# A nanobody against a four-helix bundle

The target is a four-helix bundle protein from Alcaligenaceae.

Target sequence: MALFTELNIYKTAHELSVLCNRYVATMDRNYRGTIGADMRRDCREIIQRIQIANGRFGNERIAHIEELRWAVGQVEVAARICADRRIRALTPRQQADVILLTQSIGKQSTGWKQQTEKALANPVAKAAGSMRN

Starting nanobody, numbered sequentially like the target: QVQLVESGGGLVQAGGSLRLSCAASGRTFSDYAMAWFRQAPGKEREFVAAVNYSGNTDYADSVKGRFTISRDNAKNTVFLQMNSLKPEDTAVYYCAADPGRRVSTKLVLYDYWGQGTQVTVSS

The two are predicted to dock like this:
């Protein structure tokens, strides 16, 4: 069983967290303590959900993946708002960098959910290899 | 290391009130939602109420208007004020925590649980 830090979805979420913390640190104070703080919190939740889901199976794993996807959506919406020219808490390039990572996490989480659903629907066949002799 | 300890349970007559407390310790709970669940003998553990750190709440329909969840961030404590208690409220009440920003009624999401406190409501 892989440590959660070895998962590709974790590596992408780590990059997102680093990026968001760097961008939020440079926001005007009015945005840093509000929408920026929410972005940092959601990035932390994404990582926590990955860790928890990695240690769960079946419907419990699926539930945590769904909450992880919700948190990813919140980061994405916040980045779009922050880059609105009426706000300008992020540049268009900064928003694009964030969205690239949130979209990647979204795709990976969908794959992880689908894999978990397949495992639930088709219980693993007996591992005949472990009993060869 | 997260620890949750409930207190305030006891015996009360129907129509009465109780206030449950859940003291949390460990790392900060600033990113955790806190919830109360309850379990009567022979029944499934069921959702009662939840609050996130910023004060957003949700309640089971059976307790809306009678129960109020609140939290004191300075004391790292969550409360459940239970008014107009009924015999069907008799259960062990559990405090639980989930790292999410949004409150959830789903029992499977909560990783951290207290030991429970008994609430008994007599006719």
């Amino acid at each position: 069983m892989a440590l959660f830090t070895e998962l590709n979805i974790y590596k992408t979420a780590h990059e997102l967290s680093v990026l968001c913390n760097r961008y939020v640190a440079t926001m005007d104070r009015n945005y840093r303590g509000t929408i920026g703080a929410d972005m940092r919190r959601d990035c932390r939740e994404i990582i926590q959900r990955i860790q928890i889901a990695n240690g769960r199976f079946g419907n419990e794993r699926i539930a945590h993946i769904e909450e992880l996807r919700w948190a990813v959506g919140q980061v994405e919406v916040a980045a779009r708002i922050c880059a609105d020219r009426r706000i300008r808490a992020l540049t268009p390039r900064q928003q694009a960098d964030v969205i690239l990572l949130t979209q990647s996490i979204g795709k990976q989480s969908t794959g992880w959910k689908q894999q978990t659903e397949k495992a639930l629907a088709n219980p693993v066949a007996k591992a005949a290899g472990s009993m060869r002799n | 290391q997260v620890q949750l300890v409930e207190s305030g349970g006891g015996l009360v007559q129907a129509g009465g009130s109780l206030r449950l407390s859940c003291a949390a310790s460990g790392r900060t709970f600033s990113d955790y939602a806190m919830a109360w669940f309850r379990q009567a003998p022979g029944k499934e553990r069921e959702f009662v109420a939840a609050v996130n750190y910023s004060g957003n709440t949700d309640y089971a329909d059976s307790v809306k208007g009678r129960f109020t969840i609140s939290r004191d961030n300075a004391k790292n404590t969550v409360f459940l004020q239970m008014n107009s208690l009924k015999p069907e409220d008799t259960a062990v009440y559990y405090c639980a925590a989930d790292p999410g920003r949004r409150v959830s009624t789903k029992l499977v999401l909560y990783d951290y649980w207290g030991q429970g406190t008994q609430v008994t409501v007599s006719s």

The structures and binding outcomes here are all computational predictions, and none has been measured by experiment.

## The CDR loops and the target's charged face

Round 1 swaps Y to L at position 53, in the nanobody's CDR2, where the tyrosine packs against target R41. The variant ranks about level with the starting design, which remains the baseline. Leucine packs against R41 too, suggesting that this contact needs some nonpolar surface but no aromatic ring.

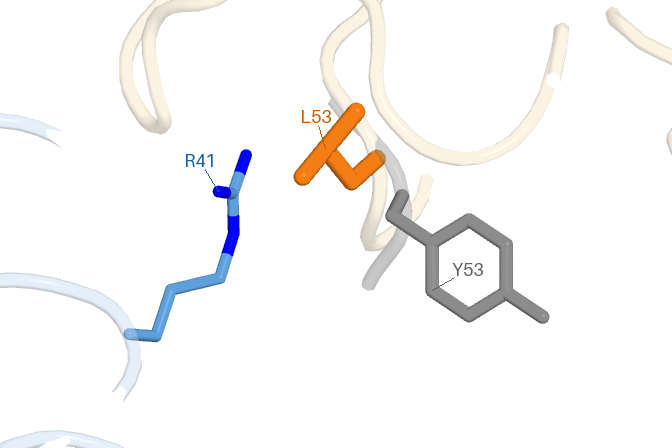
Y to L at position 53 beside target R41, with the old side chain in gray, the new one in orange and target residues in blue. Each close-up shows one of several predicted models, with close polar atoms joined by dashes; only those that persist from model to model count as bonds in the text.

Round 2 swaps D to N at position 98, a CDR3 residue that forms a salt bridge with target R49. The variant is predicted to bind better and becomes the baseline. Asparagine, similar in size but neutral, holds R49 through a hydrogen bond. Elsewhere, binder D31 gains a salt bridge to target R41 and the backbone of binder V108 bonds to target H64, while binder R101 loses its packing on target D42 and W70 and its backbone bond to E45. The benefit may come from this resettling of the loops more than from the local bond.

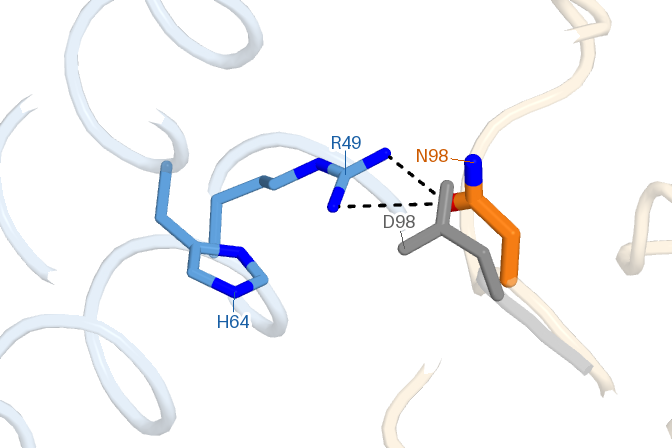
D to N at position 98, with target R49 and H64.

Round 3 combines D to S at position 31, G to N at position 100 and L to R at position 109. In CDR1, D31 pairs with target R41 and R44; in CDR3, G100 grazes target E45 and R49, and L109 rests on A63, H64 and E67. Together the swaps are predicted to impair binding severely and are discarded. No reliable binding pose emerges. Lost charge pairing, crowding at the glycine or a charge in place of nonpolar packing could each be responsible.

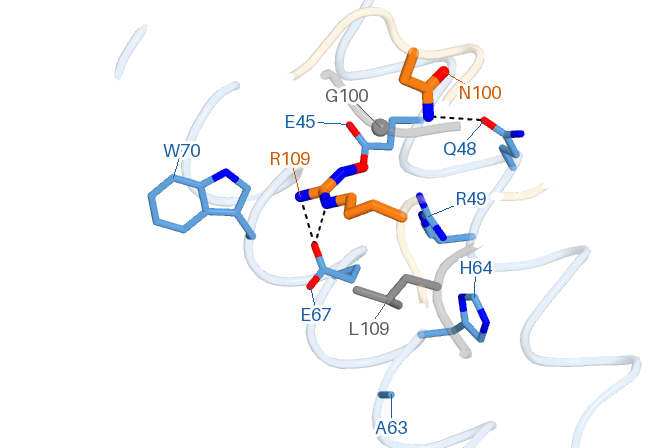
L to R at position 109 and G to N at position 100, with target residues including E45, R49, A63, H64 and E67.

## The middle of CDR3

Round 4 swaps R to Y at position 102, where the arginine forms a salt bridge with target E67 and lies against W70. This design ranks far lower, so the baseline stands. Its placement on the target is uncertain. Tyrosine could plausibly pack on tryptophan, but it leaves E67 without its positive partner, which may be the cost.

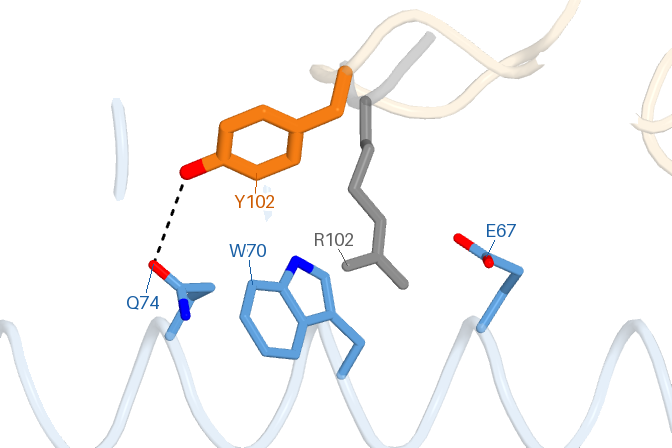
R to Y at position 102, with target E67, W70 and Q74.

Round 5 makes the neighboring swap, R to Y at position 101. This arginine packs on target D38 and R41 and forms a salt bridge with D42. The variant is predicted to bind much worse and is dropped. Tyrosine packs on R41 and W70, and its backbone bonds to target E45, but the salt bridge is gone. The extra contacts apparently cannot replace a positive charge beside the target's aspartates.

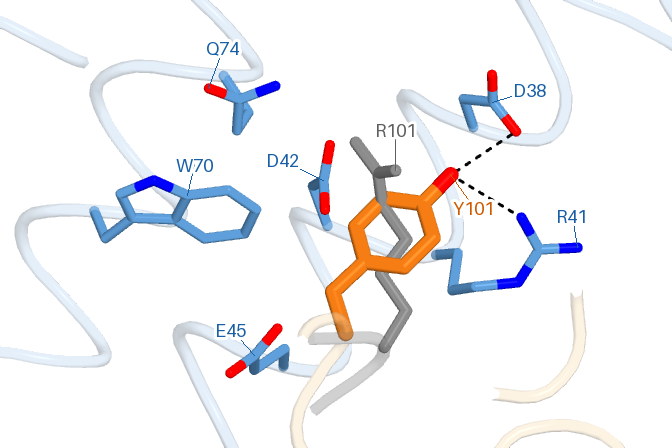
R to Y at position 101, with target D38, R41, D42, E45, W70 and Q74.

Round 6 brings together G to R at position 100, R to K at position 102 and L to I at position 109. The glycine skims target E45 and R49, the arginine engages E67 and W70, and the leucine covers A63, H64 and E67. The combination ranks far below the baseline and is set aside. There is no dependable pose to inspect. Replacing glycine with arginine is the most drastic change, but the conservative swaps could also matter, since they alter reach and branching.

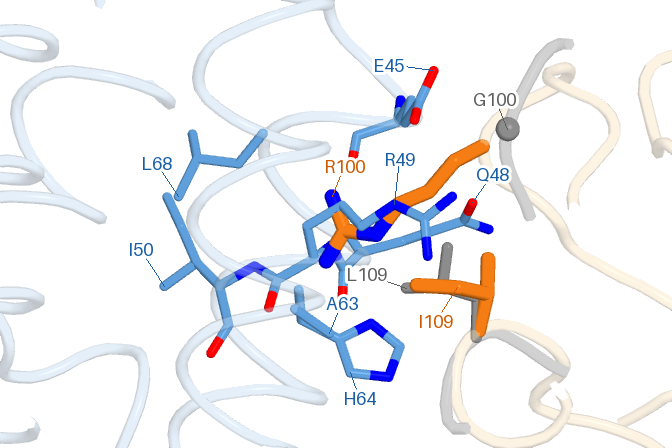
L to I at position 109 and G to R at position 100, laid onto the baseline's pose near target E45, R49, A63 and H64.

## The edges of the interface

Round 7 swaps S to R at position 54, a CDR2 serine with no lasting target contact. The swap is predicted to impair binding, and serine stays. The arginine does form a salt bridge with target D38, and binder R101 regains its packing on target D42. These favorable-looking contacts do not explain the decline.

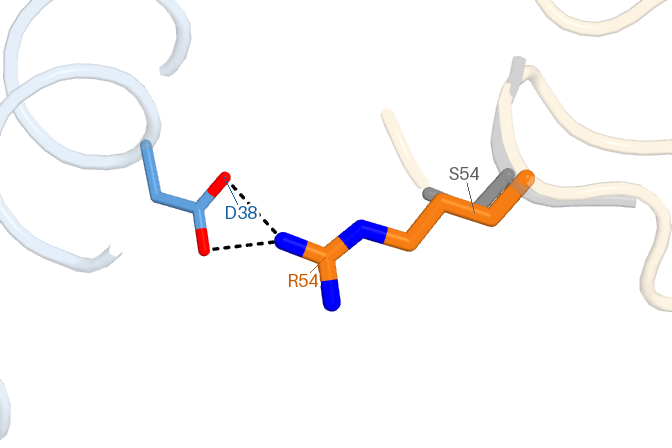
S to R at position 54, with target D38.

Round 8 combines Y to R at position 32, R to Y at position 102 and S to R at position 104. Y32, in CDR1, only brushes target Q48; R102 holds target E67 and W70; S104, in CDR3, has no persistent partner. The design is predicted to bind better, and all three swaps enter the baseline.

Binder R104 now packs against target E67 and forms a salt bridge with it, while Y102 lies on target W70 and Q74. R32 still only brushes Q48. Binder L109 gains a backbone bond to target R49 but leaves H64, and binder D111 loses target I52 and R56. A plausible reading is that R104 takes over the charge pairing, making room for the tyrosine that fared poorly alone in round 4. The gain nevertheless belongs to the set, as R32 and R104 are not tested separately.

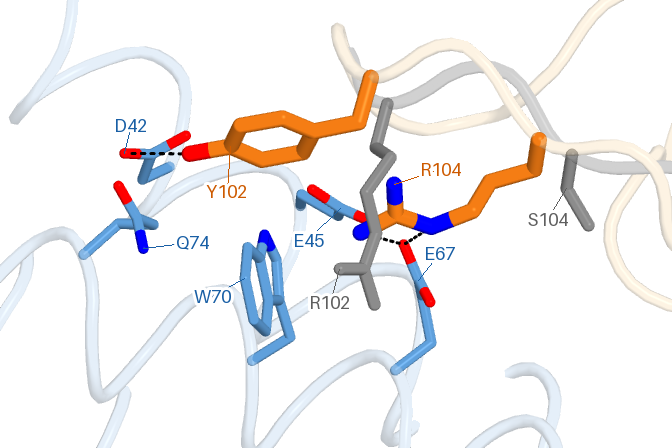
R to Y at position 102 and S to R at position 104, with target residues including E67, W70 and Q74.

## CDR3 around target Q48 and R49

Round 9 swaps P to I at position 99, where the proline packs on target Q48 and R49. The result ranks much lower and is not kept. Isoleucine touches the same residues, but binder L109 loses its backbone bond to R49 as it returns to target H64, and binder R101 loses a salt bridge that the baseline makes with target D38. Proline's ring restricts the backbone, so its value may lie in shaping the loop.

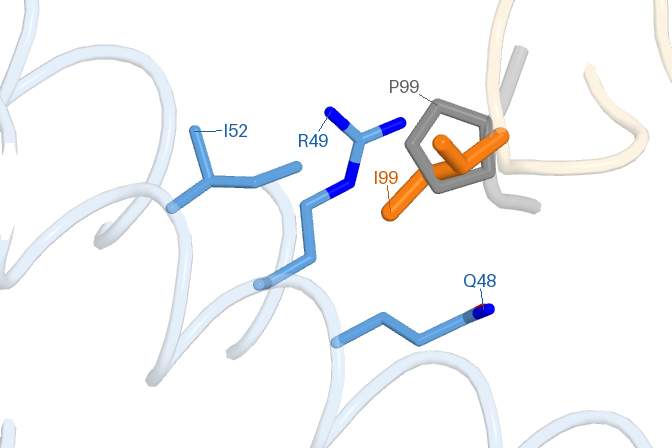
P to I at position 99, with target Q48, R49 and I52.

Round 10 replaces the same proline on target Q48 and R49, swapping P to Q at position 99. This variant is predicted to bind far worse, and proline stays. Glutamine makes only glancing contact, and binder L109 again trades its bond to R49 for packing on H64. The same shift with a polar and a nonpolar replacement supports a structural role for proline.

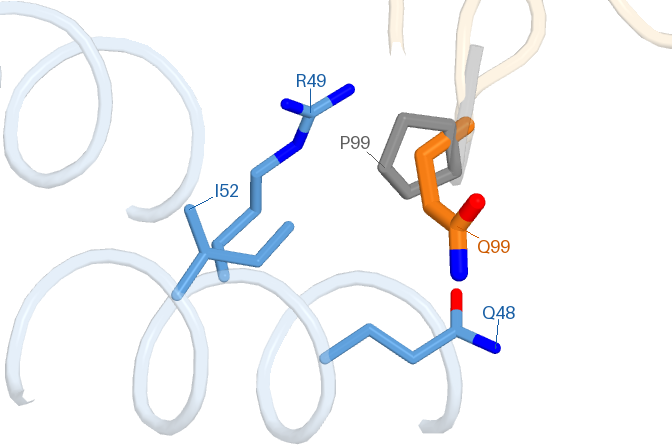
P to Q at position 99, with target Q48, R49 and I52.

Round 11 combines P to F at position 99, Y to W at position 102 and V to R at position 108. The proline sits on target Q48 and R49, the tyrosine on W70 and Q74, and the valine on E60, with its backbone bonded to H64. The set is predicted to impair binding greatly, leaving the baseline unchanged. Modeling finds no convincing pose. Losing proline could be enough, although the other enlarged side chains may contribute.

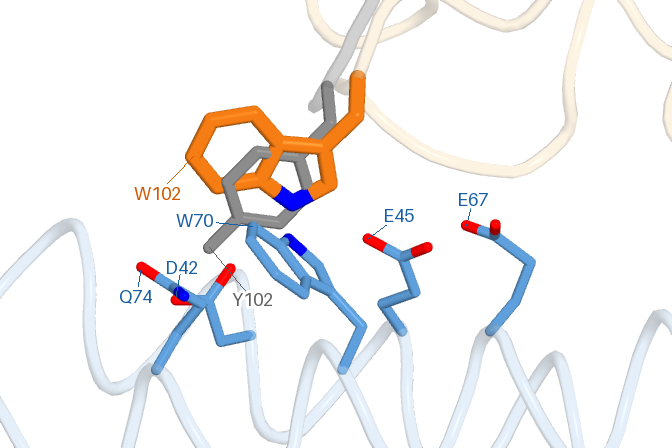
Y to W at position 102, with target residues including E67, W70 and Q74.

Round 12 swaps N to S at position 98, R to T at position 104 and T to E at position 105. N98 hydrogen-bonds to target R49, R104 pairs with target E67, and T105 makes no steady contact. The variant ranks far lower and is discarded. With no trustworthy pose, the cause is uncertain, but removing the positive partner of E67 while adding a negative charge next door seems a poor match.

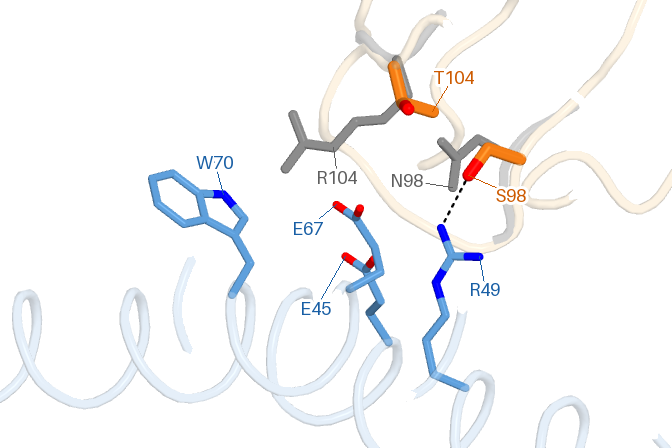
N to S at position 98 and R to T at position 104, with target E45, R49, E67 and W70.

Round 13 swaps N to W at position 98, replacing the amide that bonds to target R49. Much worse binding is predicted, so asparagine stays. The model cannot place this variant with confidence. Tryptophan is probably too bulky for the site, and it lacks a side-chain oxygen to accept a bond from arginine.

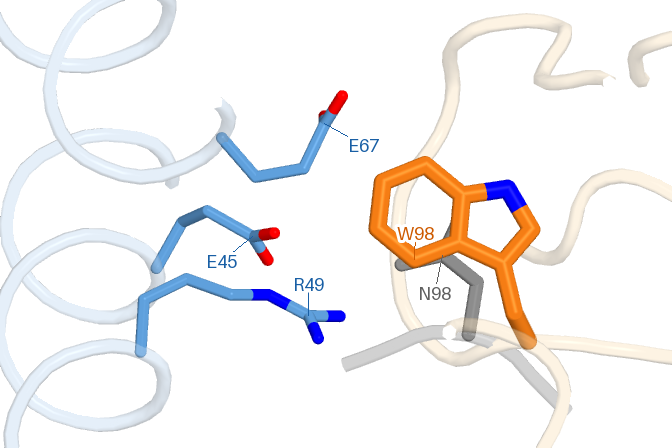
N to W at position 98, with target E45, R49 and E67.

Round 14 swaps G to Y at position 100, where glycine lightly touches target E45 and R49. The design falls far lower in the ranking and is dropped. Again no clear pose appears. This single swap shows that a residue with little contact can matter greatly: glycine may permit a close approach, or a backbone turn that larger residues resist. That would also fit rounds 3 and 6.

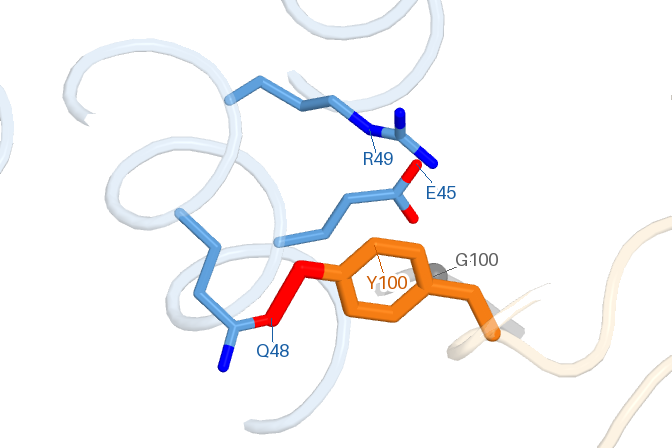
G to Y at position 100, with target E45, Q48 and R49.

## CDR2 and target D38

Round 15 returns to S to R at position 54, now on the baseline from round 8, where the serine still has no steady partner. This time the swap is predicted to improve binding, and it is carried forward. R54 forms a salt bridge with target D38, binder Y53 gains packing on D38, and binder T28 settles against target R44. The same salt bridge appeared in round 7, so it cannot alone explain the reversal. The intervening CDR1 and CDR3 swaps may let CDR2 sit more favorably.

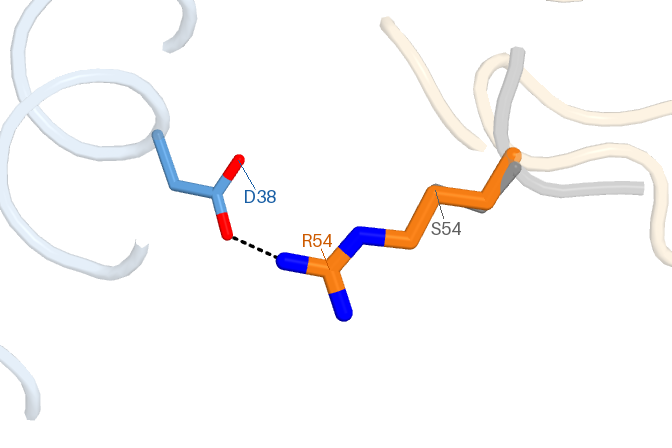
S to R at position 54, with target D38.

Round 16 swaps N to D at position 52, a CDR2 residue without stable target contact. Predicted binding is essentially unchanged, and the baseline is retained. Aspartate finds no partner either, although binder D111 regains packing on target I52. The added charge probably lies too far from the target to matter.

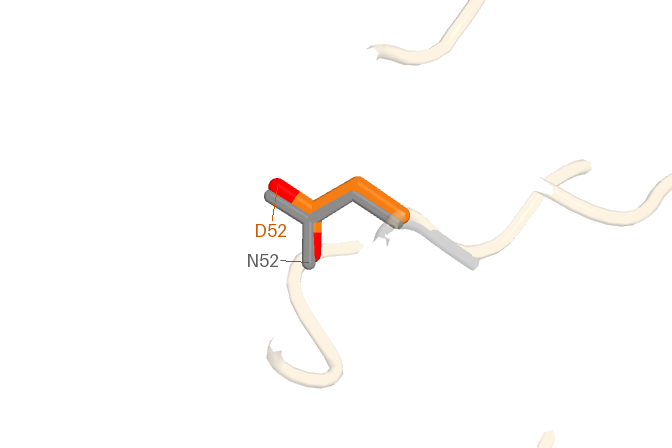
N to D at position 52, with no target residue close enough to draw.

Round 17 combines N to D at position 52, Y to L at position 53 and N to S at position 98. N52 has no partner, Y53 hydrogen-bonds to target D38 and packs on D38 and R41, and N98 bonds to target R49. The variant ranks about the same and does not replace the baseline. D52 remains unengaged, L53 keeps only the R41 packing, and S98 preserves the bond to R49. Binder R54 comes close to the like-charged target R41. Serine's tolerance here suggests that the trouble in round 12 lies at position 104 or 105, though the backgrounds differ.

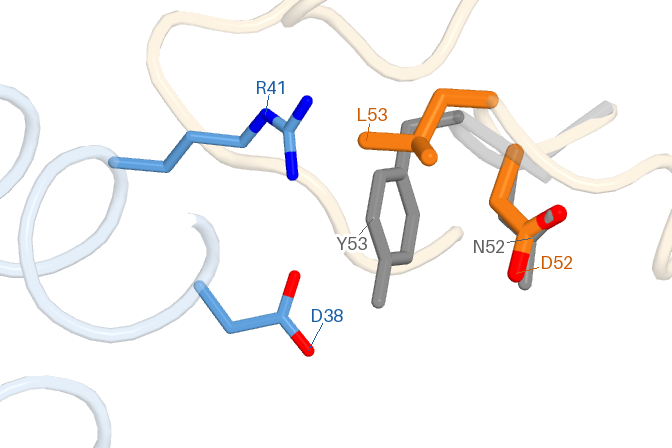
Y to L at position 53 and N to D at position 52, with target D38 and R41.

## The assembled interface

The best design is the baseline from round 15, carrying R32, R54, N98, Y102 and R104. It is predicted to bind far better than the starting nanobody, with a confidently modeled interface.

Final sequence: QVQLVESGGGLVQAGGSLRLSCAASGRTFSDRAMAWFRQAPGKEREFVAAVNYRGNTDYADSVKGRFTISRDNAKNTVFLQMNSLKPEDTAVYYCAANPGRYVRTKLVLYDYWGQGTQVTVSS

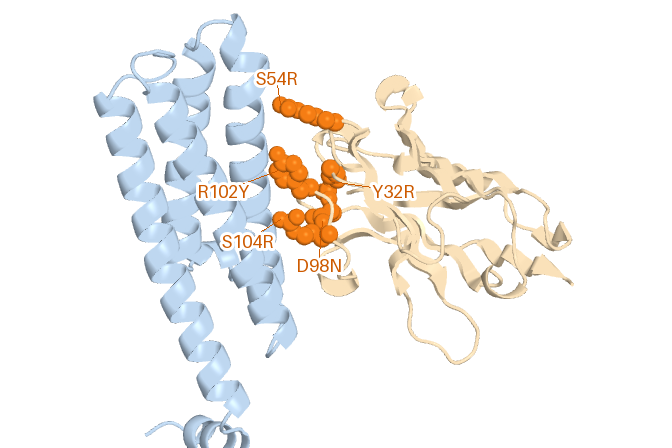
The final complex, with the target in pale blue, the nanobody in pale orange and side chains that differ from the start as orange spheres.

The predictions favor a binder that matches the charges along this helical face. Target D38 and D42 want a positive side chain at binder position 101, and E67 wants an arginine, supplied from position 102 or 104. With R104 in place, a tyrosine at 102 can cover target W70, and in that remodeled background R54 is a useful partner for D38. Binder D31 answers target R41 and R44, while either tyrosine or leucine at 53 packs on R41.

Near target Q48 and R49, the predictions favor a small, neutral hydrogen-bonding residue at binder position 98, proline at 99 and glycine at 100. Binder V108 and L109 add nonpolar packing and backbone bonds around target R49, E60, A63, H64 and E67, although neither is tested alone. The changes to avoid are bulk at positions 98 and 100, loss of the proline, and leaving target D42 or E67 without a positive partner.